# Minibinder variants against a putative Se/S carrier protein-like domain

The target was the putative Se/S carrier protein-like domain-containing protein from Eubacteriales, possibly one domain of a longer protein. The binder was a 67-residue minibinder made of three helices.

Target sequence: MIYLSFYTTTHSMQGEAEAKKRGVNAALCPTPRRIGGSCSLSLRFDGPDAESAGRAFFDSMTVPCTLYRMEGEEPERLAHRDA

Starting binder sequence: SSSDSEDTEKLFKEILKLVKKYKKSGLKDEKSKREAREAFEKFMKRVQPDISDDEVDELLEDIVEDA

Structure prediction before any mutation:
């Protein structure tokens, strides 16, 4: 599972709006509990291209956010942009 | 498609506009708060149809604080 987490709810909403605009296969969802230090809503990227789509989306965002790969309950940070 | 994406972006911008108006009033403009909540609930139910009223209220408070 590929997640993009944000620091604020407003940034998560911005991410959802942008994903819909671009037609990216992503949806807002509750942030997994093991992904700490972020707001309660994150983007989950779905489908066979989720990781590449998530990385491309991360690169295009200018706001603080962190890209994760989740295997069960184990988060791996793939990319990060500070506040 | 484009209609769905336009609606999502429109709701997001409407929510921000109403939250800013509410915040500028010193949290006194109850009409802007109600309208912001209605728009925000629409936004959230498109992505989380089962979201509770309590969750909507909690997240709206986060948005007000962020603004």
């Amino acid at each position: 599972m590929i997640y993009l987490s944000f620091y604020t709810t407003t940034h998560s909403m911005q991410g959802e709006a942008e994903a819909k605009k671009r037609g990216v296969n992503a949806a807002l969802c509750p942030t997994p509990r093991r992904i700490g230090g972020s707001c309660s809503l994150s983007l989950r990227f779905d489908g066979p291209d989720a990781e590449s789509a998530g990385r491309a989306f991360f690169d295009s965002m200018t706001v603080p956010c962190t890209l994760y790969r989740m295997e069960g309950e184990e988060p791996e940070r793939l990319a990060h942009r500070d506040a | 498609s484009s209609s769905d994406s336009e609606d999502t972006e429109k709701l997001f911008k409407e929510i921000l506009k109403l939250v800013k108006k509410y915040k500028k009033s010193g949290l006194k403009d109850e009409k802007s708060k109600r309208e912001a909540r209605e728009a925000f609930e629409k936004f959230m139910k498109r992505v989380q149809p089962d979201i509770s009223d309590d969750e909507v209220d909690e997240l709206l408070e986060d948005i007000v604080e962020d603004a």

The site was a mixed one. One target helix supplied T9, T10, M13, Q14, E16, A17, K20 and K21, nearby strands supplied L28, C29, P30 and L41, and loops added T8 and S40. It therefore offered greasy surface around M13, L28, P30 and L41, with the acid E16 and the bases K20 and K21 alongside.

In the starting design, binder helix 1 placed S5 and T8 near K20, F12 across T10, M13, Q14 and A17, and I15 on M13. Helix 2 brought F40 and F43 to M13, M44 to L41, and V47 to E16 and L28, with Q48 just after it on P30. Helix 3 set L59 on L41, I63 on T9 and M13, and D66 on T8.

Structures and outcomes alike were computed; none of them came from an assay. Each variant below was compared with the incumbent, meaning the best design up to that point.

## 1. F43Q/L59F/I63Y/D66G

The outcome of F43Q/L59F/I63Y/D66G was a large predicted loss of binding to the target, and the starting design stayed the incumbent. In it, binder F43 lay on M13 and E16, L59 on L41, I63 on T9 and M13, and D66 on T8. The variant's model gave no dependable placement on the target, so its new contacts could not be read. Swapping F43 for a polar glutamine probably gave up greasy contact with M13, but four changes came together and none can be singled out.

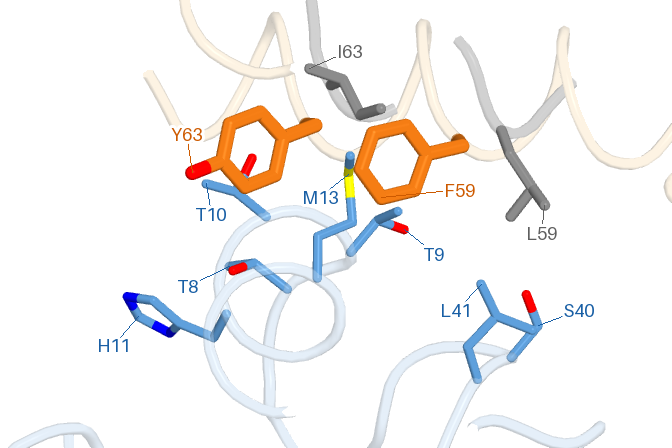
Close-up of I63Y and L59F laid onto the earlier design's pose, with the old side chains gray, the new ones orange and target residues, including T9, M13 and L41, blue. In every panel, a dashed line is a polar contact in that particular model; the discussion ignores those that don't recur across predictions.

## 2. T8Y/I63Q

It seems that T8Y/I63Q, when placed in the incumbent, was strongly unfavorable to binding, as predicted. The starting design was kept. T8 on binder helix 1 had rested on target A17 and K20, while I63 on helix 3 had covered T9 and M13. Again the model did not settle on a trustworthy pose. A polar glutamine is a poorer partner for M13 than isoleucine, which may have contributed; the share due to the bulky Y8 is unknown.

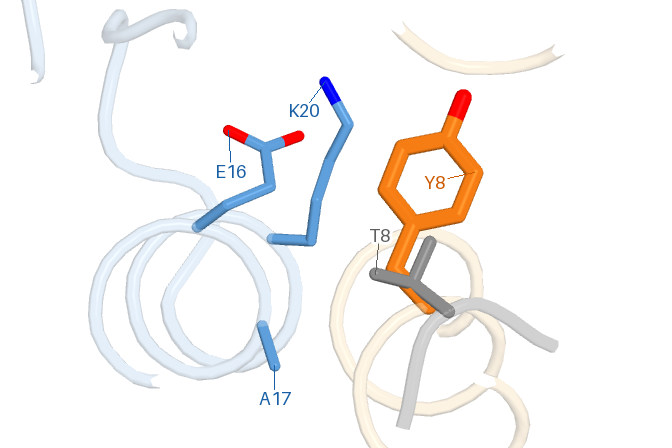
Close-up of T8Y laid onto the earlier design's pose, with target E16, A17 and K20.

## 3. E9K/M44A/D62N/I63P

The E9K/M44A/D62N/I63P mutant was predicted to bind the target far less avidly than the incumbent, which was unchanged. Before the changes, E9 sat at the edge of A17 and K21, M44 covered L41, D62 came only lightly against T9, and I63 packed on T9 and M13. No reliable pose emerged for the variant. Proline tends to disrupt a helix, and position 63 lies within helix 3, so I63P was a likely contributor, though the other three changes were not tested apart from it.

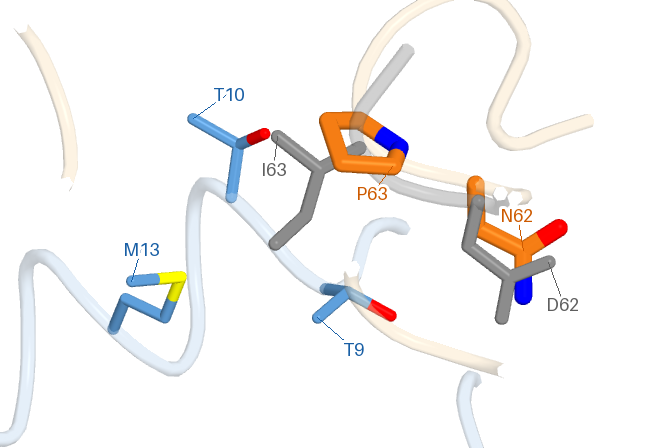
Close-up of I63P and D62N laid onto the earlier design's pose, with target T9, T10 and M13.

## 4. F12Y/Q48V/D62E/I63A

This was the binder carrying F12Y/Q48V/D62E/I63A, which was predicted to underperform the incumbent in binding the target. The starting design remained in place. Here the new contacts could be read. Y12 kept M13 and Q14 and added an H-bond to Q14, but lost T10 and A17. V48 gave up P30 for a light touch on L28. E62 formed an H-bond to T9, and A63 kept T9 but lost M13, while F40 gained T9. The new polar contacts apparently did not make up for the lost packing, though the loss cannot be divided among the four changes.

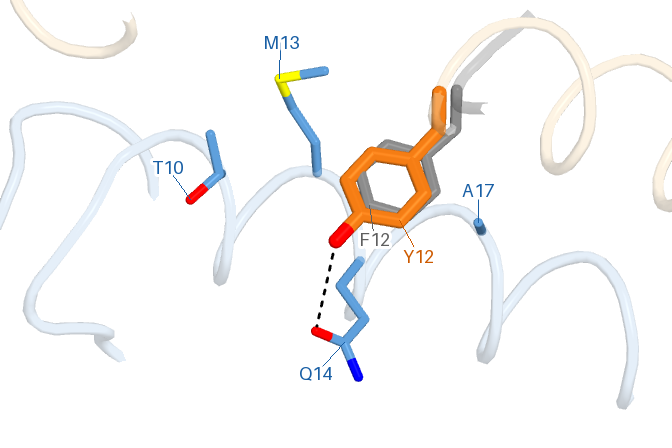
Close-up of F12Y, with target T10, M13, Q14 and A17.

## 5. D62Q

The outcome of D62Q was a predicted loss of binding to the target, and the starting design was carried on. This was a single change, so the loss belonged to it in this background. D62, on binder helix 3, had made only slight contact with T9, and the variant's pose was too uncertain to show what Q62 did. The contacts therefore do not explain the result.

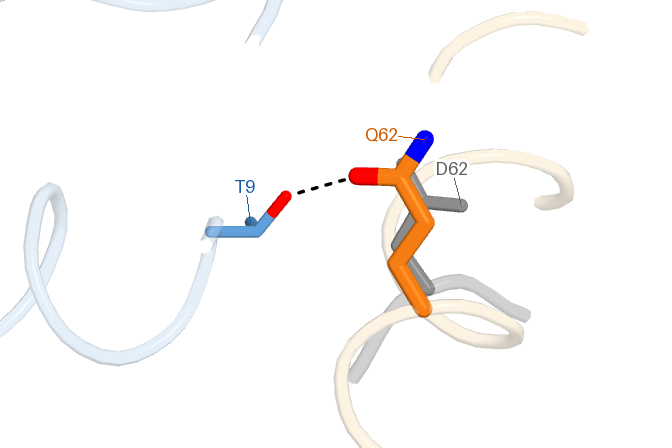
Close-up of D62Q, with target T9.

## 6. F12R/F40Y

It seems that F12R/F40Y, when placed in the incumbent, was highly unfavorable to binding by prediction. The incumbent did not change. F12 had been the broadest contact on helix 1, spanning T10, M13, Q14 and A17, and F40 on helix 2 had met M13. The model found no convincing pose for the variant. A charged arginine is a poor replacement for an aromatic ring against M13 and A17, which probably hurt; the effect of F40Y alone is unknown.

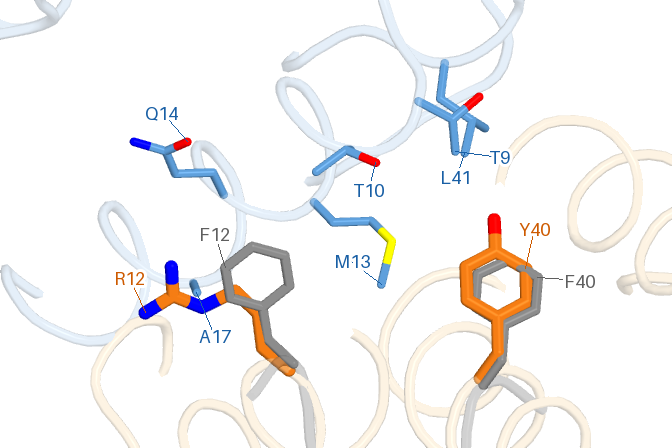
Close-up of F12R and F40Y laid onto the earlier design's pose, with target residues including T10, M13, Q14 and A17.

## 7. T8M/I63V

The T8M/I63V mutant was predicted to bind the target more avidly than the incumbent, so both changes were carried forward. The direct contacts did not obviously improve: M8 made only slight contact with E16 and A17, V63 kept T9 but lost M13, and Q48 came off P30. Elsewhere, D66 gained H-bonds to the side chain and the backbone of T10. Those H-bonds may account for part of the gain, but the two changes were not separated.

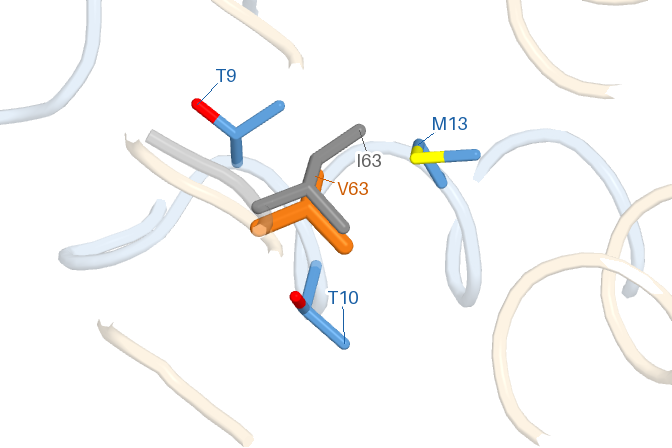
Close-up of I63V, with target T9, T10 and M13.

## 8. I15V

This was the binder carrying I15V, which was predicted to match the incumbent in binding the target. The T8M/I63V design was kept, with I15 still in place. On binder helix 1, V15 covered M13 just as I15 had, and M8 picked up K20. Valine is only slightly smaller than isoleucine and equally greasy, which fits the lack of any real change.

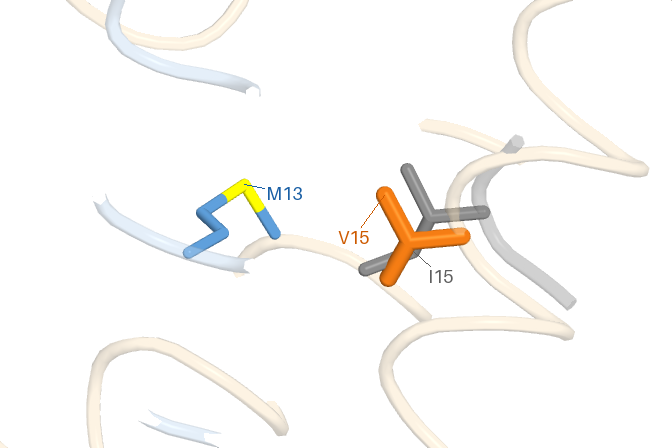
Close-up of I15V, with target M13.

## 9. F43H

The outcome of F43H was a predicted gain in binding to the target, and H43 joined M8 and V63 in the new incumbent. F43 had packed on M13 and E16 from helix 2; H43 instead made an H-bond to E16. M8 now rested on E16, A17 and K20. There were costs as well: E9 lost its salt bridge with K21, and F12 lost T10 and Q14. With contacts both won and lost, the reason for the gain is unsettled, although the H-bond suits a polar ring beside an acid.

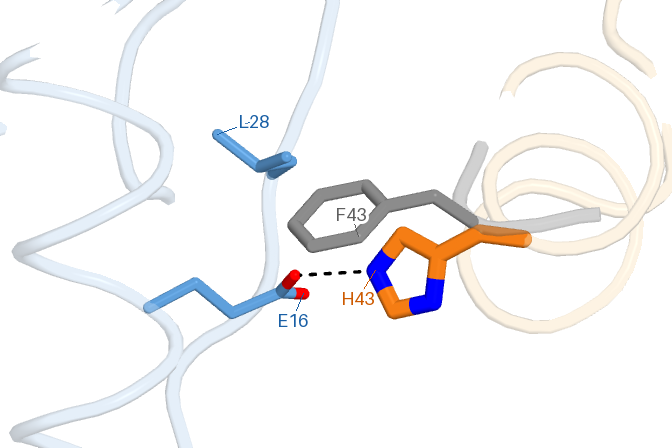
Close-up of F43H, the old binder laid onto the new pose, with target E16 and L28.

## 10. I15V/H43F/V47A/Q48M

It seems that I15V/H43F/V47A/Q48M, when placed in the incumbent, was strongly favorable to binding by prediction. All four changes were kept, which returned position 43 to phenylalanine. V15 packed on M13, where I15 had lacked a steady contact, and F43 again covered M13 and E16. A47 reached E16 and L28, whereas V47 had rested on A27. M48 replaced Q48's contact with P30 and H-bond to R44 with packing across L28, C29, P30 and L41. E9 also regained its salt bridge with K21. The long, greasy M48 suits that nonpolar patch and plausibly helped, but the gain belongs to the set.

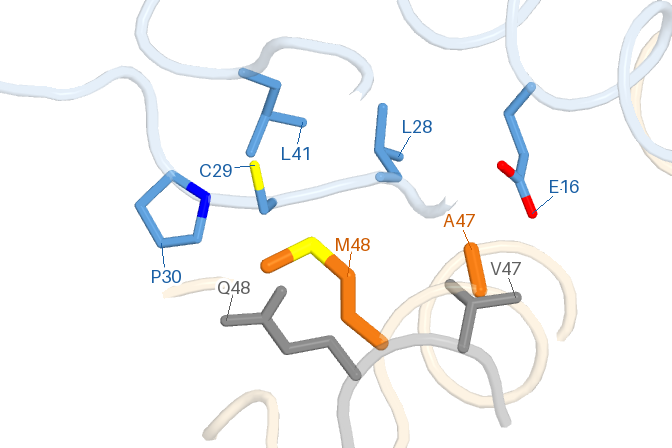
Close-up of Q48M and V47A, the old binder laid onto the new pose, with target E16, L28, C29, P30 and L41.

## 11. E9A/F43Y/L59Y/D62F

The E9A/F43Y/L59Y/D62F mutant was predicted to bind the target far less avidly than the incumbent, which stood. A9 lost both the packing and the salt bridge that E9 had made with K21. F62 lost D62's H-bond to T9 and only grazed T9 and S40. Y43 kept M13 and made H-bonds to E16 and to the backbone of M13, and Y59 stayed on L41. S5 lost K21, and M8 lost E16 and K20. Removing the acid that paired with K21 was a likely cost, though not one tested alone.

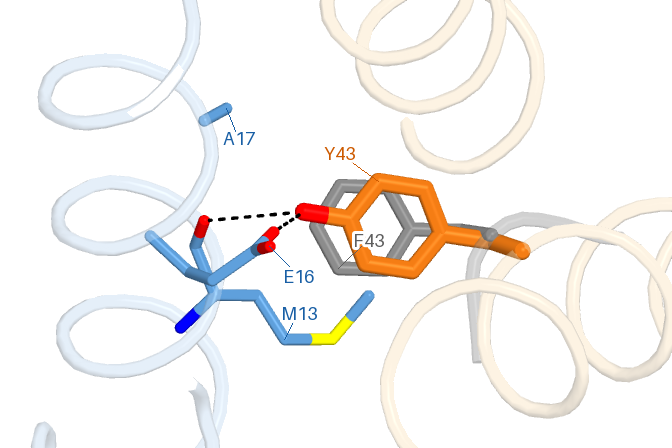
Close-up of F43Y, with target M13, E16 and A17.

## 12. F12T/L16H/M44Q/L59V

This was the binder carrying F12T/L16H/M44Q/L59V, which was predicted to fall far short of the incumbent in binding the target. The incumbent was retained. F12 had covered T10, M13, Q14 and A17, and L59 had packed on L41, while L16 and M44 made only light contacts, with T10 and with L28 and L41. The variant had no dependable pose. Threonine is much smaller than phenylalanine and could not cover the same surface, a probable part of the loss among four joint changes.

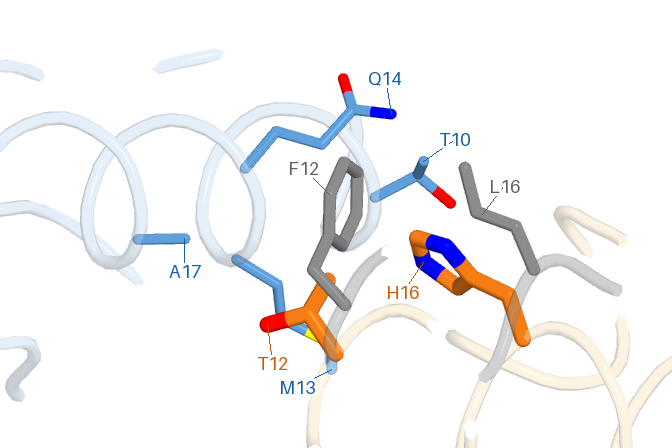
Close-up of F12T and L16H, with target T10, M13, Q14 and A17.

## 13. D62Q

The outcome of D62Q, tried again in the newer background, was no real predicted change in binding to the target. D62 was kept. Both D62 and Q62 made an H-bond to T9, which fits the even result. The same change had cost binding in the starting design, so its effect depended on the rest of the binder.

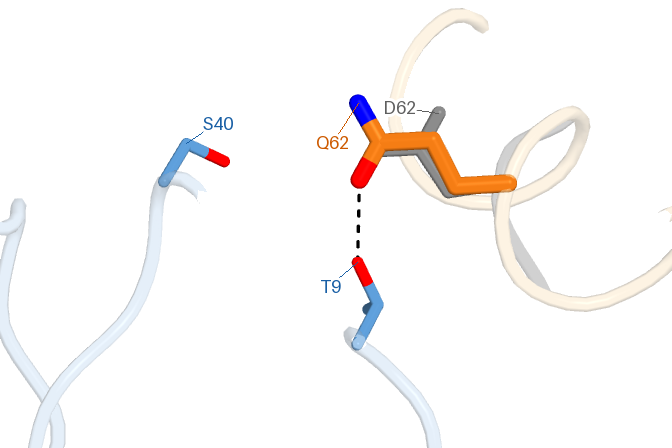
Close-up of D62Q, with target T9 and S40.

## 14. L16S/F43W

It seems that L16S/F43W, when placed in the incumbent, was very unfavorable to binding, again by prediction. Neither change was kept. W43 held M13 and E16 and even added L28, while S16 lost L16's light touch on T10. Around them, M8 lost E16, E9 lost its packing on K21, and V15 lost M13. The larger tryptophan may have crowded its surroundings, but L16S came with it and could share the blame.

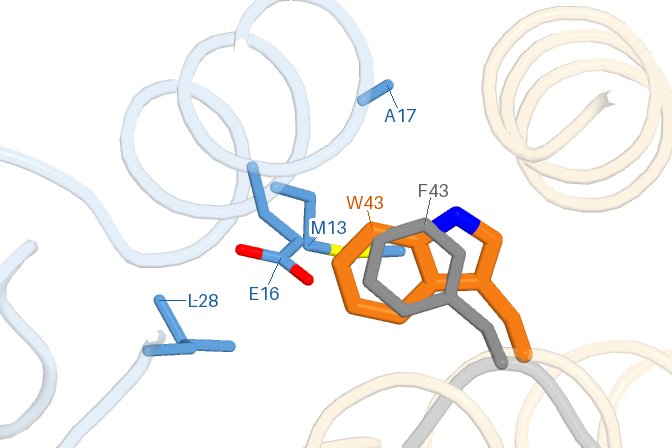
Close-up of F43W, with target M13, E16, A17 and L28.

## 15. A47E

The A47E mutant was predicted to bind the target far less avidly than the incumbent, so A47 stayed. As the only change, it accounted for the whole loss. E47 still packed on E16 and L28, but it set one acid close to another. M8 also lost E16, and M48 lost L28 and C29. Repulsion between the like charges of binder E47 and target E16 is the likely reason.

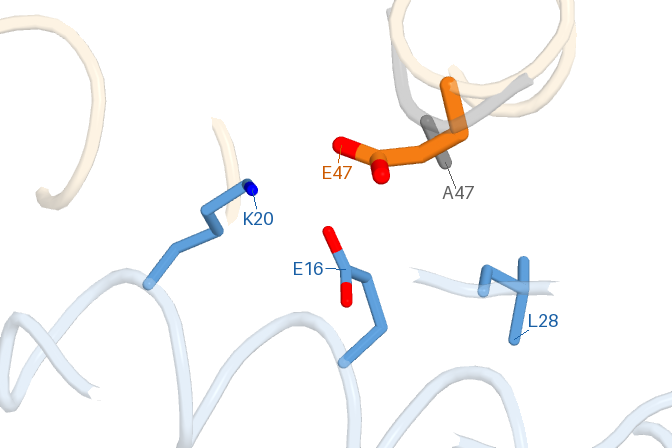
Close-up of A47E, with target E16, K20 and L28.

## 16. S2N/D4A

This was the binder carrying S2N/D4A, which was predicted to match the incumbent in binding the target. The incumbent was left as it was. Neither position, at the start of the binder, had a steady target contact before or after. S5 lost its packing on K20, with no real effect on the outcome. Changes this far from the target would be expected to matter little.

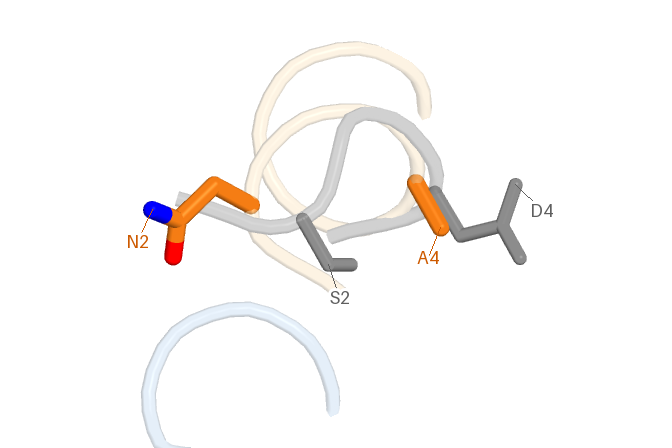
Close-up of S2N and D4A, with no target residue close enough to be drawn.

## The final design

The best design overall was the one from variant 10, predicted to bind far better than the starting binder. It differed from the start by T8M, I15V, V47A, Q48M and I63V, and its modelled interface was confident.

Final binder sequence: SSSDSEDMEKLFKEVLKLVKKYKKSGLKDEKSKREAREAFEKFMKRAMPDISDDEVDELLEDVVEDA

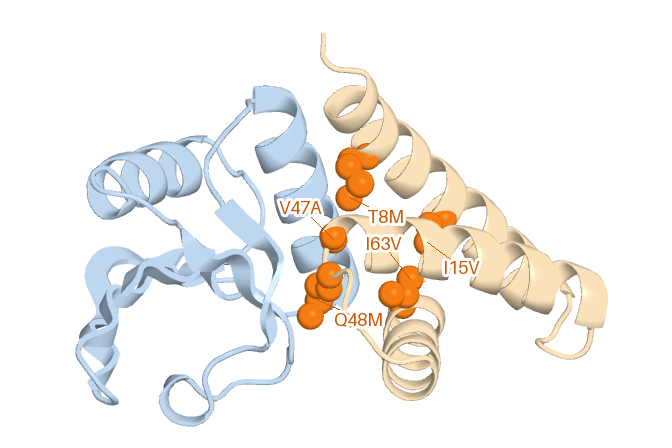
The whole final complex, with the target pale blue, the binder pale orange and the side chains that differ from the start shown as orange spheres.

## What this target wants from a binder

The predictions favor a greasy core centered on target M13. Binder F12 was the broadest contact there, and tyrosine, arginine and threonine at that position all appeared in losing variants, though always with other changes. F40 and a small greasy residue at 15 supported it; valine and isoleucine were interchangeable at 15 when tested alone.

Position 43 was less clear. Histidine helped by itself in one background, yet phenylalanine returned in the strongest set. Glutamine, tyrosine and tryptophan appeared only in losing combinations.

Near L28, C29, P30 and L41, the predictions favor a long, nonpolar side chain at 48, with methionine as the example, and a small neutral one at 47. An acid at 47, beside E16, is the clearest thing to avoid. L59 on L41 is worth keeping, since every replacement came in a losing set.

Around the edge, charge and polarity matter more. An acid at 9 can pair with K21, and M8 can lie along E16 and K20. On helix 3, D66 can form H-bonds to T10, and position 62 can do the same with T9, where aspartate was the safer choice and glutamine was tolerated only in the later background. Valine at 63 came with a gain, while tyrosine, glutamine, proline and alanine came with losses, all in combinations. The first few residues of the binder appear free to vary.